# Reading a nanobody interface on a DUF4440 protein

The target is a DUF4440 domain-containing protein from Bacillales. Its site consists mostly of β-strands, with neighbouring loops and a little helix, and mixes hydrophobic side chains with polar ones.

Target sequence: MAMNRRLVTDADFQEAMDRQSKVRVFQDDHIVDSGVVITRFTDSFIVTQAGVSDVTYHSRSSCEFFEMKKR

Starting nanobody, 126 residues: QVQLVESGGGLVQPGGSLRLSCAASGFDYEKFEVPLMGWFRQAPGQGLEAVAAINTFVGIPYYADSVKGRFTISRDNSKNTLYLQMNSLRAEDTAVYYCAALAVYRDDYSRRYFYWGQGTLVTVSS

Here is the predicted structure of the unmutated complex.
């Protein structure tokens, strides 16, 4: 597996939002989303958007978030 | 009472332009947030297609590939009106256009609802 940076702190999420980084999301050891952009975060949730109307709220405490590498 | 009211549809020749408006009212922003407002369309005999939307958290527009470079979505400073500027119109753009908004409850993000307008017809024909 390529080493993708794990996003954990508010600063991590803010940086990913500012850069419009593509992110992979895991829940219960499964990939639940990939290639999505973070558009909002709180203490409880991370919000992503994948396409024109595809907005998803992810639990911050039960999901893991990884910044996907770009060339 | 949440209401979305579209206007600006009509008959236009290929290559022409139209500007759609959507007046939004009745949202209780104390109870829910509206992460997305956008335009969807349905051509005769076709399914519903997402055309353009604004993510309201970051203000970033998103477009379907079929309309990129021709359509521009915008939202006024009061955030009560959504616009779709449609340029270089083609016969394939003929459809009923619906304004839509996604509302998500602040105290339970699993409670989410799309609100829809009644639609406005755009016909692109010689």
């Amino acid at each position: 597996m390529a080493m993708n940076r794990r996003l954990v702190t508010d600063a991590d999420f803010q940086e990913a939002m500012d850069r419009q980084s593509k992110v992979r999301v895991f829940q219960d050891d499964h990939i639940v989303d990939s290639g999505v952009v973070i558009t909002r975060f709180t203490d409880s949730f991370i919000v992503t958007q994948a396409g024109v109307s595809d907005v998803t709220y992810h639990s911050r405490s039960s999901c893991e978030f990884f910044e996907m590498k770009k060339r | 009472q949440v209401q979305l009211v579209e206007s600006g549809g009509g008959l236009v020749q290929p290559g022409g332009s139209l500007r759609l408006s959507c007046a939004a009212s009745g949202f209780d922003y104390e109870k829910f947030e509206v992460p997305l407002m956008g335009w969807f369309r349905q051509a005769p005999g076709q399914g519903l297609e997402a055309v353009a939307a604004i993510n309201t958290f970051v203000g970033i527009p998103y477009y379907a590939d079929s309309v990129k470079g021709r359509f521009t979505i915008s939202r006024d400073n009061s955030k009560n009106t959504l616009y779709l500027q449609m340029n270089s119109l083609r016969a394939e753009d003929t459809a009923v256009y619906y304004c839509a908004a996604l509302a998500v409850y602040r105290d339970d993000y699993s409670r989410r609802y799309f609100y829809w307008g009644q639609g406005t017809l755009v016909t692109v024909s010689s």

All structures and outcomes here are model predictions, and none comes from an experiment. Numbering is sequential along each chain, not an antibody scheme, and residues belong to the binder unless marked as the target's. Each step modifies the current lead, initially the starting nanobody.

## CDR2 and the loops beside it

Step 1. What does A53→V + F57→L do in CDR2?

Prediction: Predicted affinity falls sharply, and the start remains the lead. A53 originally rests against target V52, and F57 against target T39, R40 and V47. The variant has no reliable pose, so crowding by valine and loss of the ring are only possible causes.

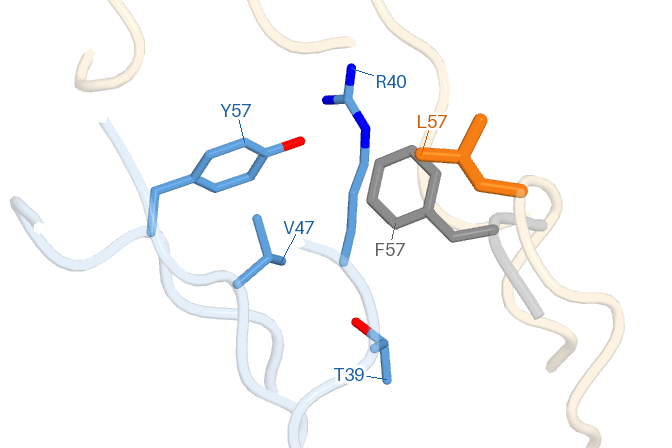
F57→L beside target T39, R40, V47 and Y57, with the old side chain gray, the new one orange and target residues blue. Each close-up shows one of several predicted models, with close polar atoms joined by dashes; the text counts only contacts that most of the models share.

Step 2. How does K31→I + Y109→P, in CDR1 and CDR3, compare?

Prediction: Predicted binding is essentially unchanged, and neither swap is kept. Position 31 makes no lasting contact either way. Proline still meets target F45 and Y57, suggesting that this patch does not require tyrosine. Elsewhere, F57 loses target V47.

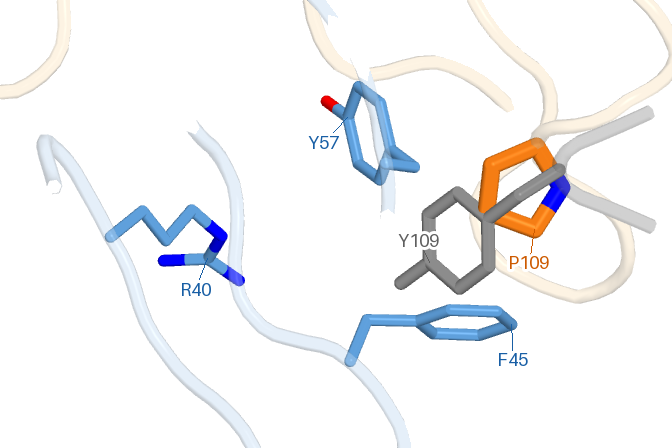
Y109→P near target R40, F45 and Y57.

Step 3. What follows from P35→A + Y62→Q, in CDR1 and CDR2?

Prediction: Predicted binding is improved, making this the current lead. Alanine only grazes target V55 and Y57, where proline packed. Glutamine keeps target V52 but gives up tyrosine's contacts with target Q49 and G51, while F57 leaves target T39 and V47. These losses do not explain the gain.

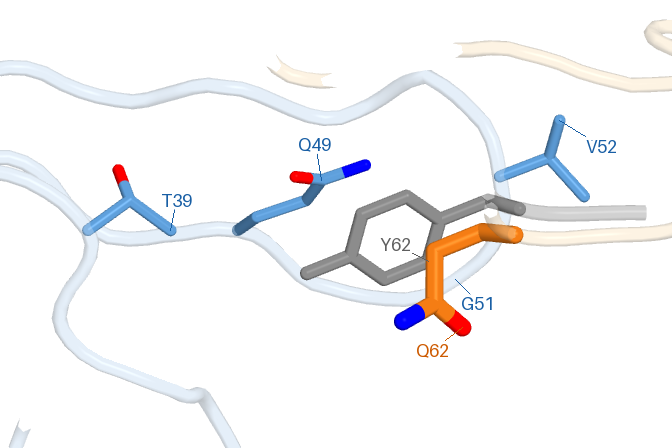
Y62→Q with target T39, Q49, G51 and V52.

Step 4. Does L36→I + V58→N, in CDR1 and CDR2, make a difference?

Prediction: Predicted affinity holds about level, so the lead stays. Isoleucine covers target S53 and V55 as leucine does, and asparagine replaces valine against target T39. Similar size may explain the tolerance, although I60 loses target Q20 and L102 loses target V55.

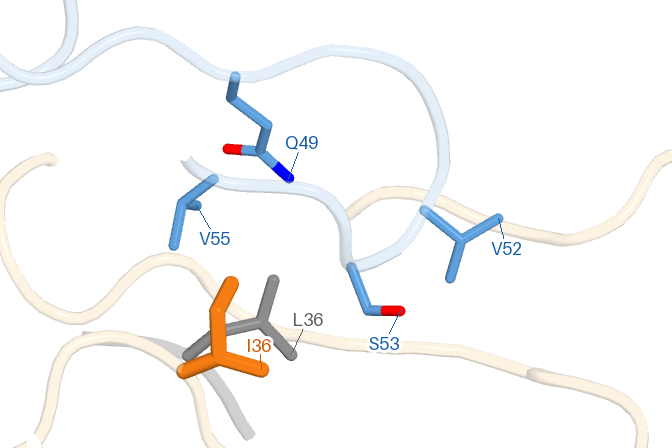
L36→I among target Q49, V52, S53 and V55.

Step 5. What about L36→S + F57→W?

Prediction: The pair is expected to reduce affinity greatly and is dropped. In the lead, L36 lies against target S53 and V55, and F57 against target R40. The variant cannot be placed confidently. Serine may remove useful hydrophobic surface, or tryptophan may be too bulky.

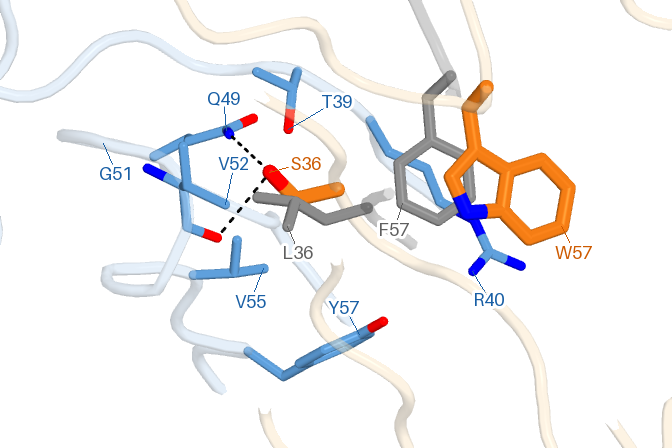
L36→S + F57→W with target residues including T39, R40, V52 and V55.

Step 6. How does CDR2 respond to A53→L + N55→T?

Prediction: Predicted binding is much reduced, leaving the lead in place. There, A53 touches target V52, and N55 hydrogen-bonds to target T39 and Q49. No dependable pose emerges for the variant. Threonine may not reach both partners, and leucine, like valine earlier, may overfill position 53.

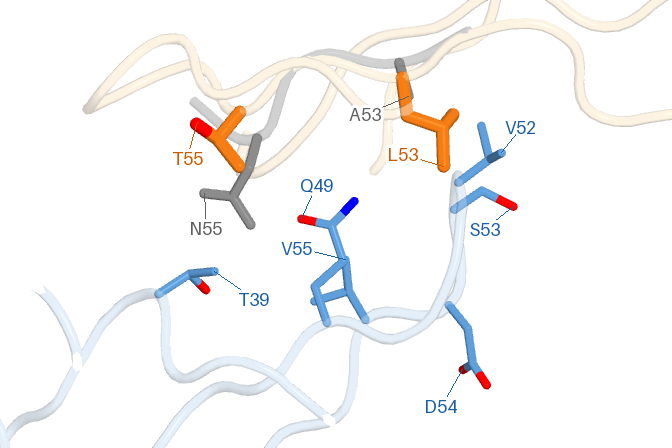
A53→L + N55→T laid onto the lead's pose, near target T39, Q49 and V52.

## Around target V55 and Y57, and across to CDR2

Step 7. What is the effect of A35→L + V104→L, in CDR1 and CDR3?

Prediction: Predicted affinity falls steeply, and both swaps are discarded. The lead's A35 skims target V55 and Y57, and V104 leans on that same tyrosine. Two larger side chains could crowd this spot, but the variant's placement is too uncertain to tell.

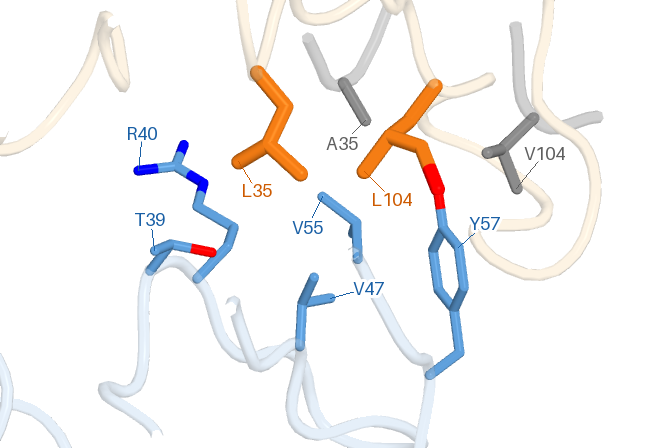
A35→L + V104→L with target T39, R40, V47, V55 and Y57.

Step 8. Where does I60→N + V104→W, in CDR2 and CDR3, rank?

Prediction: Far below the lead in predicted affinity, so it is set aside. The contacts of I60 with target Q20 and V104 with target Y57 give way to an unsettled pose. Tryptophan may not fit a valine's space, and asparagine offers less nonpolar surface than isoleucine.

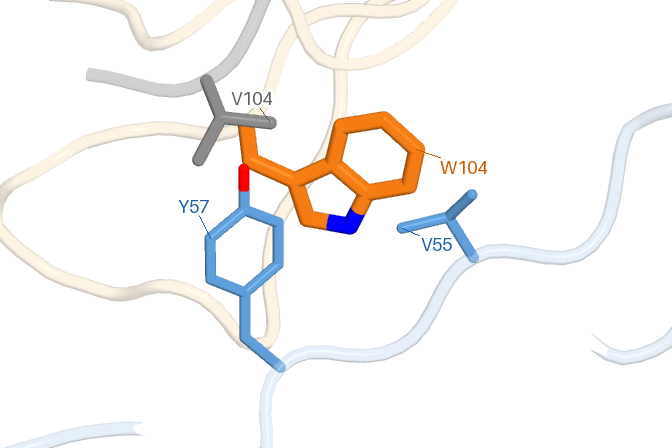
V104→W beside target V55 and Y57.

Step 9. What happens with E33→Q + Y109→I, in CDR1 and CDR3?

Prediction: Predicted binding is strongly reduced, and the lead stands. E33 forms a salt bridge with target R40 and a hydrogen bond to target Y57, while Y109 meets target F45 and Y57. The variant has no trustworthy pose. Since position 109 accepts proline, losing glutamate's charge is the likelier cause, though it is not isolated.

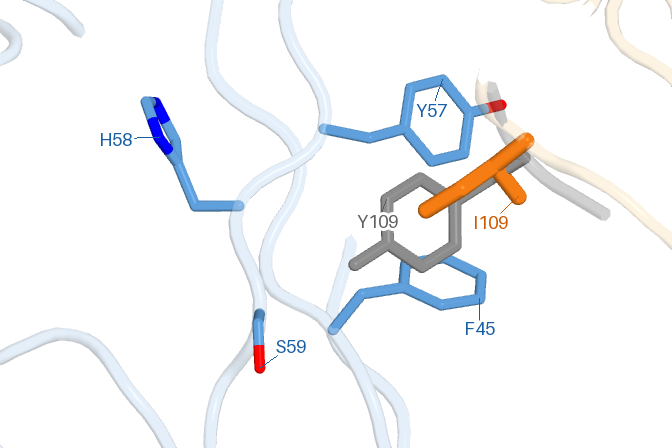
Y109→I near target F45, Y57, H58 and S59.

Step 10. How does I60→D + L102→F, in CDR2 and CDR3, fare?

Prediction: A large fall in predicted affinity rules it out. Aspartate scarcely reaches target Q20, which isoleucine packed against. Phenylalanine keeps leucine's contact with target V55, but R112 loses its hydrogen bond to that residue's backbone, perhaps because the ring displaces part of CDR3.

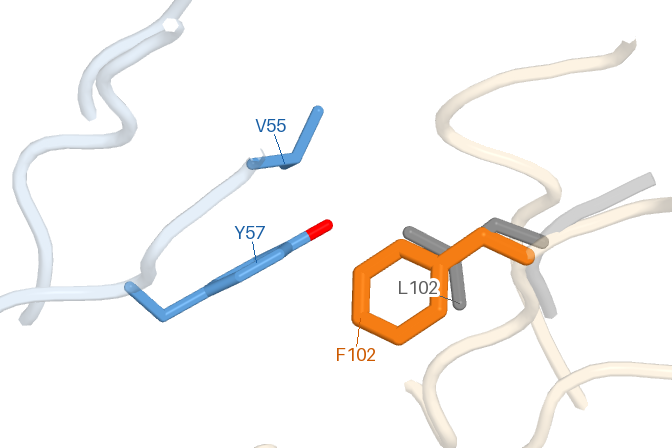
L102→F next to target V55 and Y57.

Step 11. What comes of F57→P + V58→Q?

Prediction: These swaps are expected to reduce affinity severely and are not kept. F57 contacts target R40 and V58 target T39, but neither replacement finds a steady partner. N55 also loses its hydrogen bond to target Q49, and Q62 shifts from target V52 to target Q49. Proline's constrained backbone may reshape CDR2.

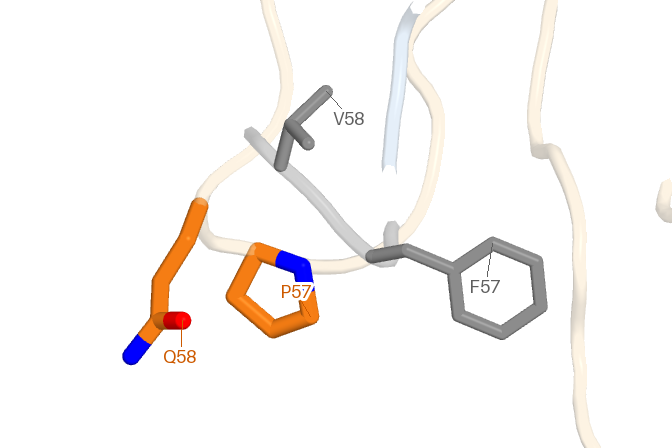
F57→P + V58→Q, with the old binder laid onto the new pose and no target residue drawn.

Step 12. How does L36→Y + I60→V compare with the current lead?

Prediction: Predicted binding is greatly reduced, so the lead carries on. Its L36 sits on target S53 and V55, and its I60 on target Q20, whereas the variant cannot be positioned reliably. Tyrosine may be too large for the first spot, or valine too short for the second.

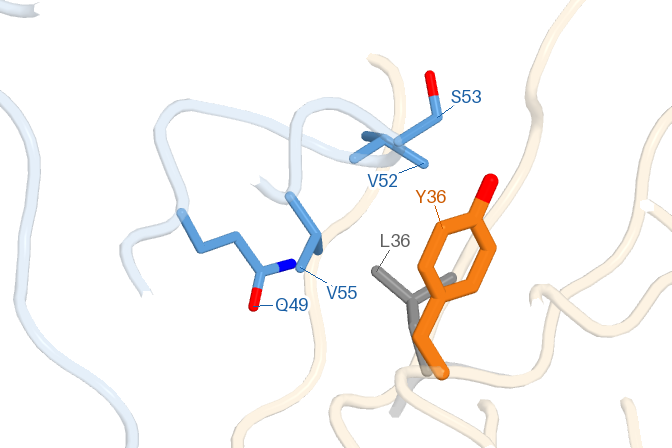
L36→Y with target Q49, V52, S53 and V55.

Step 13. What does L102→N + V104→T do in CDR3?

Prediction: Predicted binding is about unchanged, and the lead is retained. Asparagine gives up most of leucine's contact with target V55. Threonine, shaped like valine, keeps the packing on target Y57 and adds a hydrogen bond to it. E33 gains packing on target R40, and F57 on target T39 and V47, so gains may offset the loss.

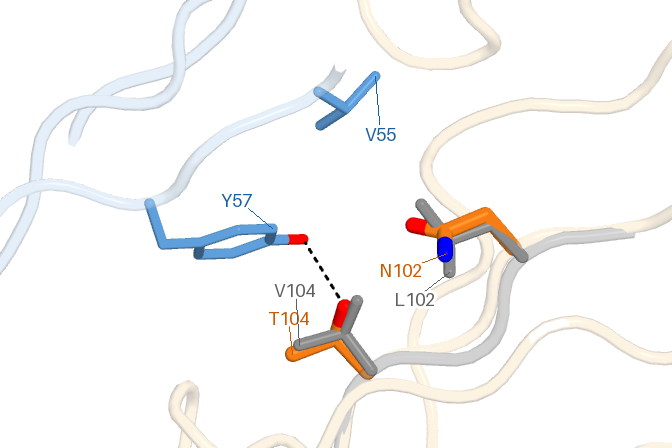
L102→N + V104→T beside target V55 and Y57.

## CDR1 and CDR3 along target S53 to Y57

Step 14. What results from M37→L + F114→W, in CDR1 and CDR3?

Prediction: Predicted affinity rises, and this becomes the current lead. Neither residue at 37 steadily touches the target. Tryptophan at 114 reaches target S53, where phenylalanine had no stable contact, while Q62 loses target V52. The larger ring plausibly helps, but an indirect effect of L37 remains possible.

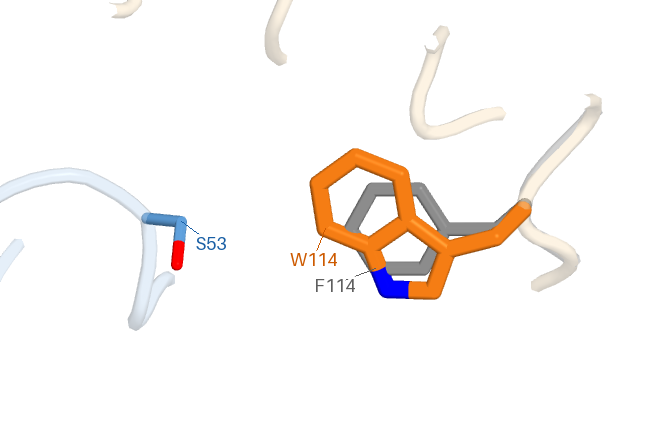
F114→W with target S53.

Step 15. What is expected of E33→I + L102→G?

Prediction: Predicted affinity falls a long way, and the pair is left behind. Isoleucine cannot reproduce E33's salt bridge to target R40 or its hydrogen bond to target Y57. Glycine has no side chain to replace L102 on target V55. Either loss could explain why no convincing pose appears.

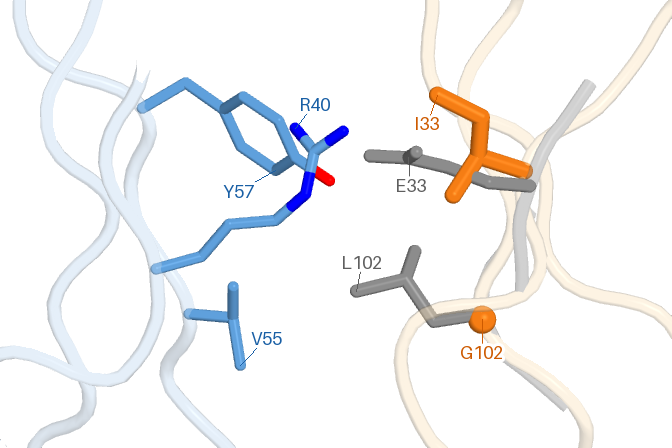
E33→I + L102→G laid onto the lead's pose, with target R40, V55 and Y57.

Step 16. How does CDR3 respond to Y109→F + R112→K?

Prediction: The pair is expected to enhance affinity and joins the lead. Phenylalanine preserves the packing on target F45 and Y57, and lysine preserves the hydrogen bond to the backbone of target V55. E33 now also packs against target Y57, and Q62 regains target V52. A subtly closer fit is plausible, but neither swap can be credited alone.

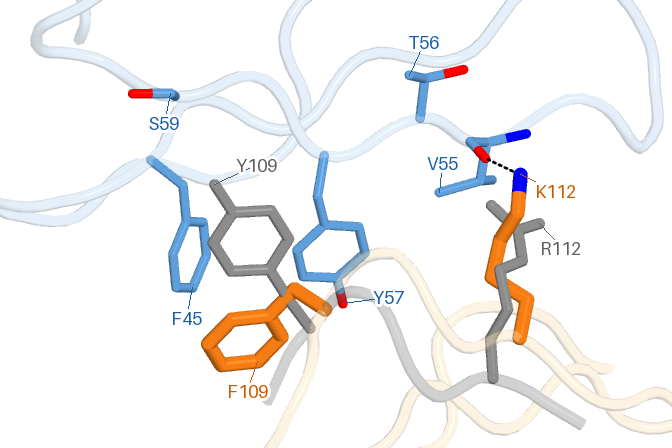
Y109→F + R112→K near target F45, V55, T56, Y57 and S59.

Step 17. What does L36→F + V104→Y bring?

Prediction: Predicted binding is heavily reduced, and the lead stays. Rings replace the aliphatic contacts of L36 with target S53 and V55, and of V104 with target Y57. The resulting pose is unreliable. Crowding would fit the earlier results with aromatic residues at both positions.

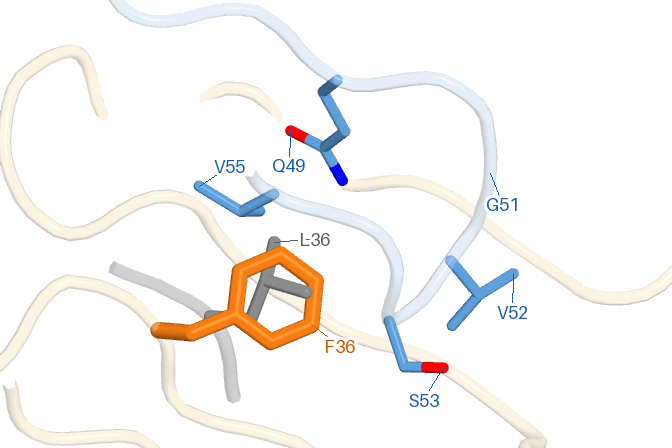
L36→F among target Q49, G51, V52, S53 and V55.

## The whole interface

The best design comes from step 16 and carries P35→A + M37→L + Y62→Q + Y109→F + R112→K + F114→W. Its predicted binding is greatly improved over the start, and its interface is modelled with confidence.

Final sequence: QVQLVESGGGLVQPGGSLRLSCAASGFDYEKFEVALLGWFRQAPGQGLEAVAAINTFVGIPQYADSVKGRFTISRDNSKNTLYLQMNSLRAEDTAVYYCAALAVYRDDFSRKYWYWGQGTLVTVSS

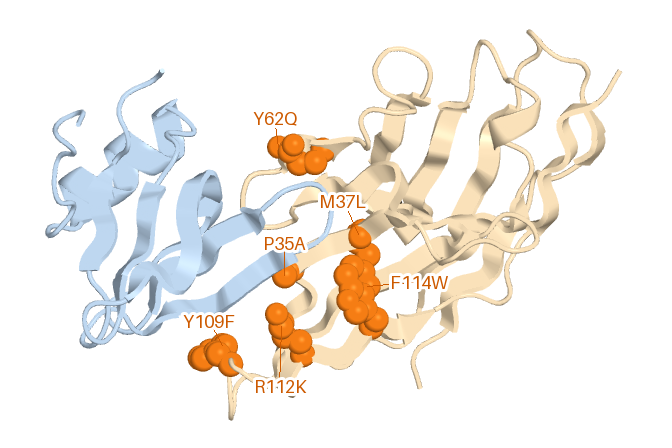
The final complex, with the target pale blue, the binder pale orange and side chains that differ from the start as orange spheres.

Because all swaps come in pairs, preferences at single positions are inferences. For polar anchors, the predictions favor acidic E33 facing target R40 and Y57, the N55 amide between target T39 and Q49, and a donor such as K112 for the backbone of target V55.

Around these they favor compact packing: leucine or isoleucine at 36 on target S53 and V55, alanine at 53 on target V52, and valine or threonine at 104 on target Y57. L102 covers target V55, though asparagine is tolerated alongside T104. V58 meets target M17 and T39, I60 meets target Q20, and the smaller A35 and Q62 are favored together.

Rings suit F57 by target R40 and Y57, F109 on target F45 and Y57, and W114 on target S53. Framework residues F40 and A50, never varied, touch target S53 and V52 respectively.

The predictions disfavor designs that remove the charge at 33, enlarge 53, put leucine at 35 or 104, or place rings at 36, 102 or 104. Designs that strip 36 or 102 down to serine or glycine, or that replace N55, F57 or I60, also have much lower predicted affinity in the pairings tried.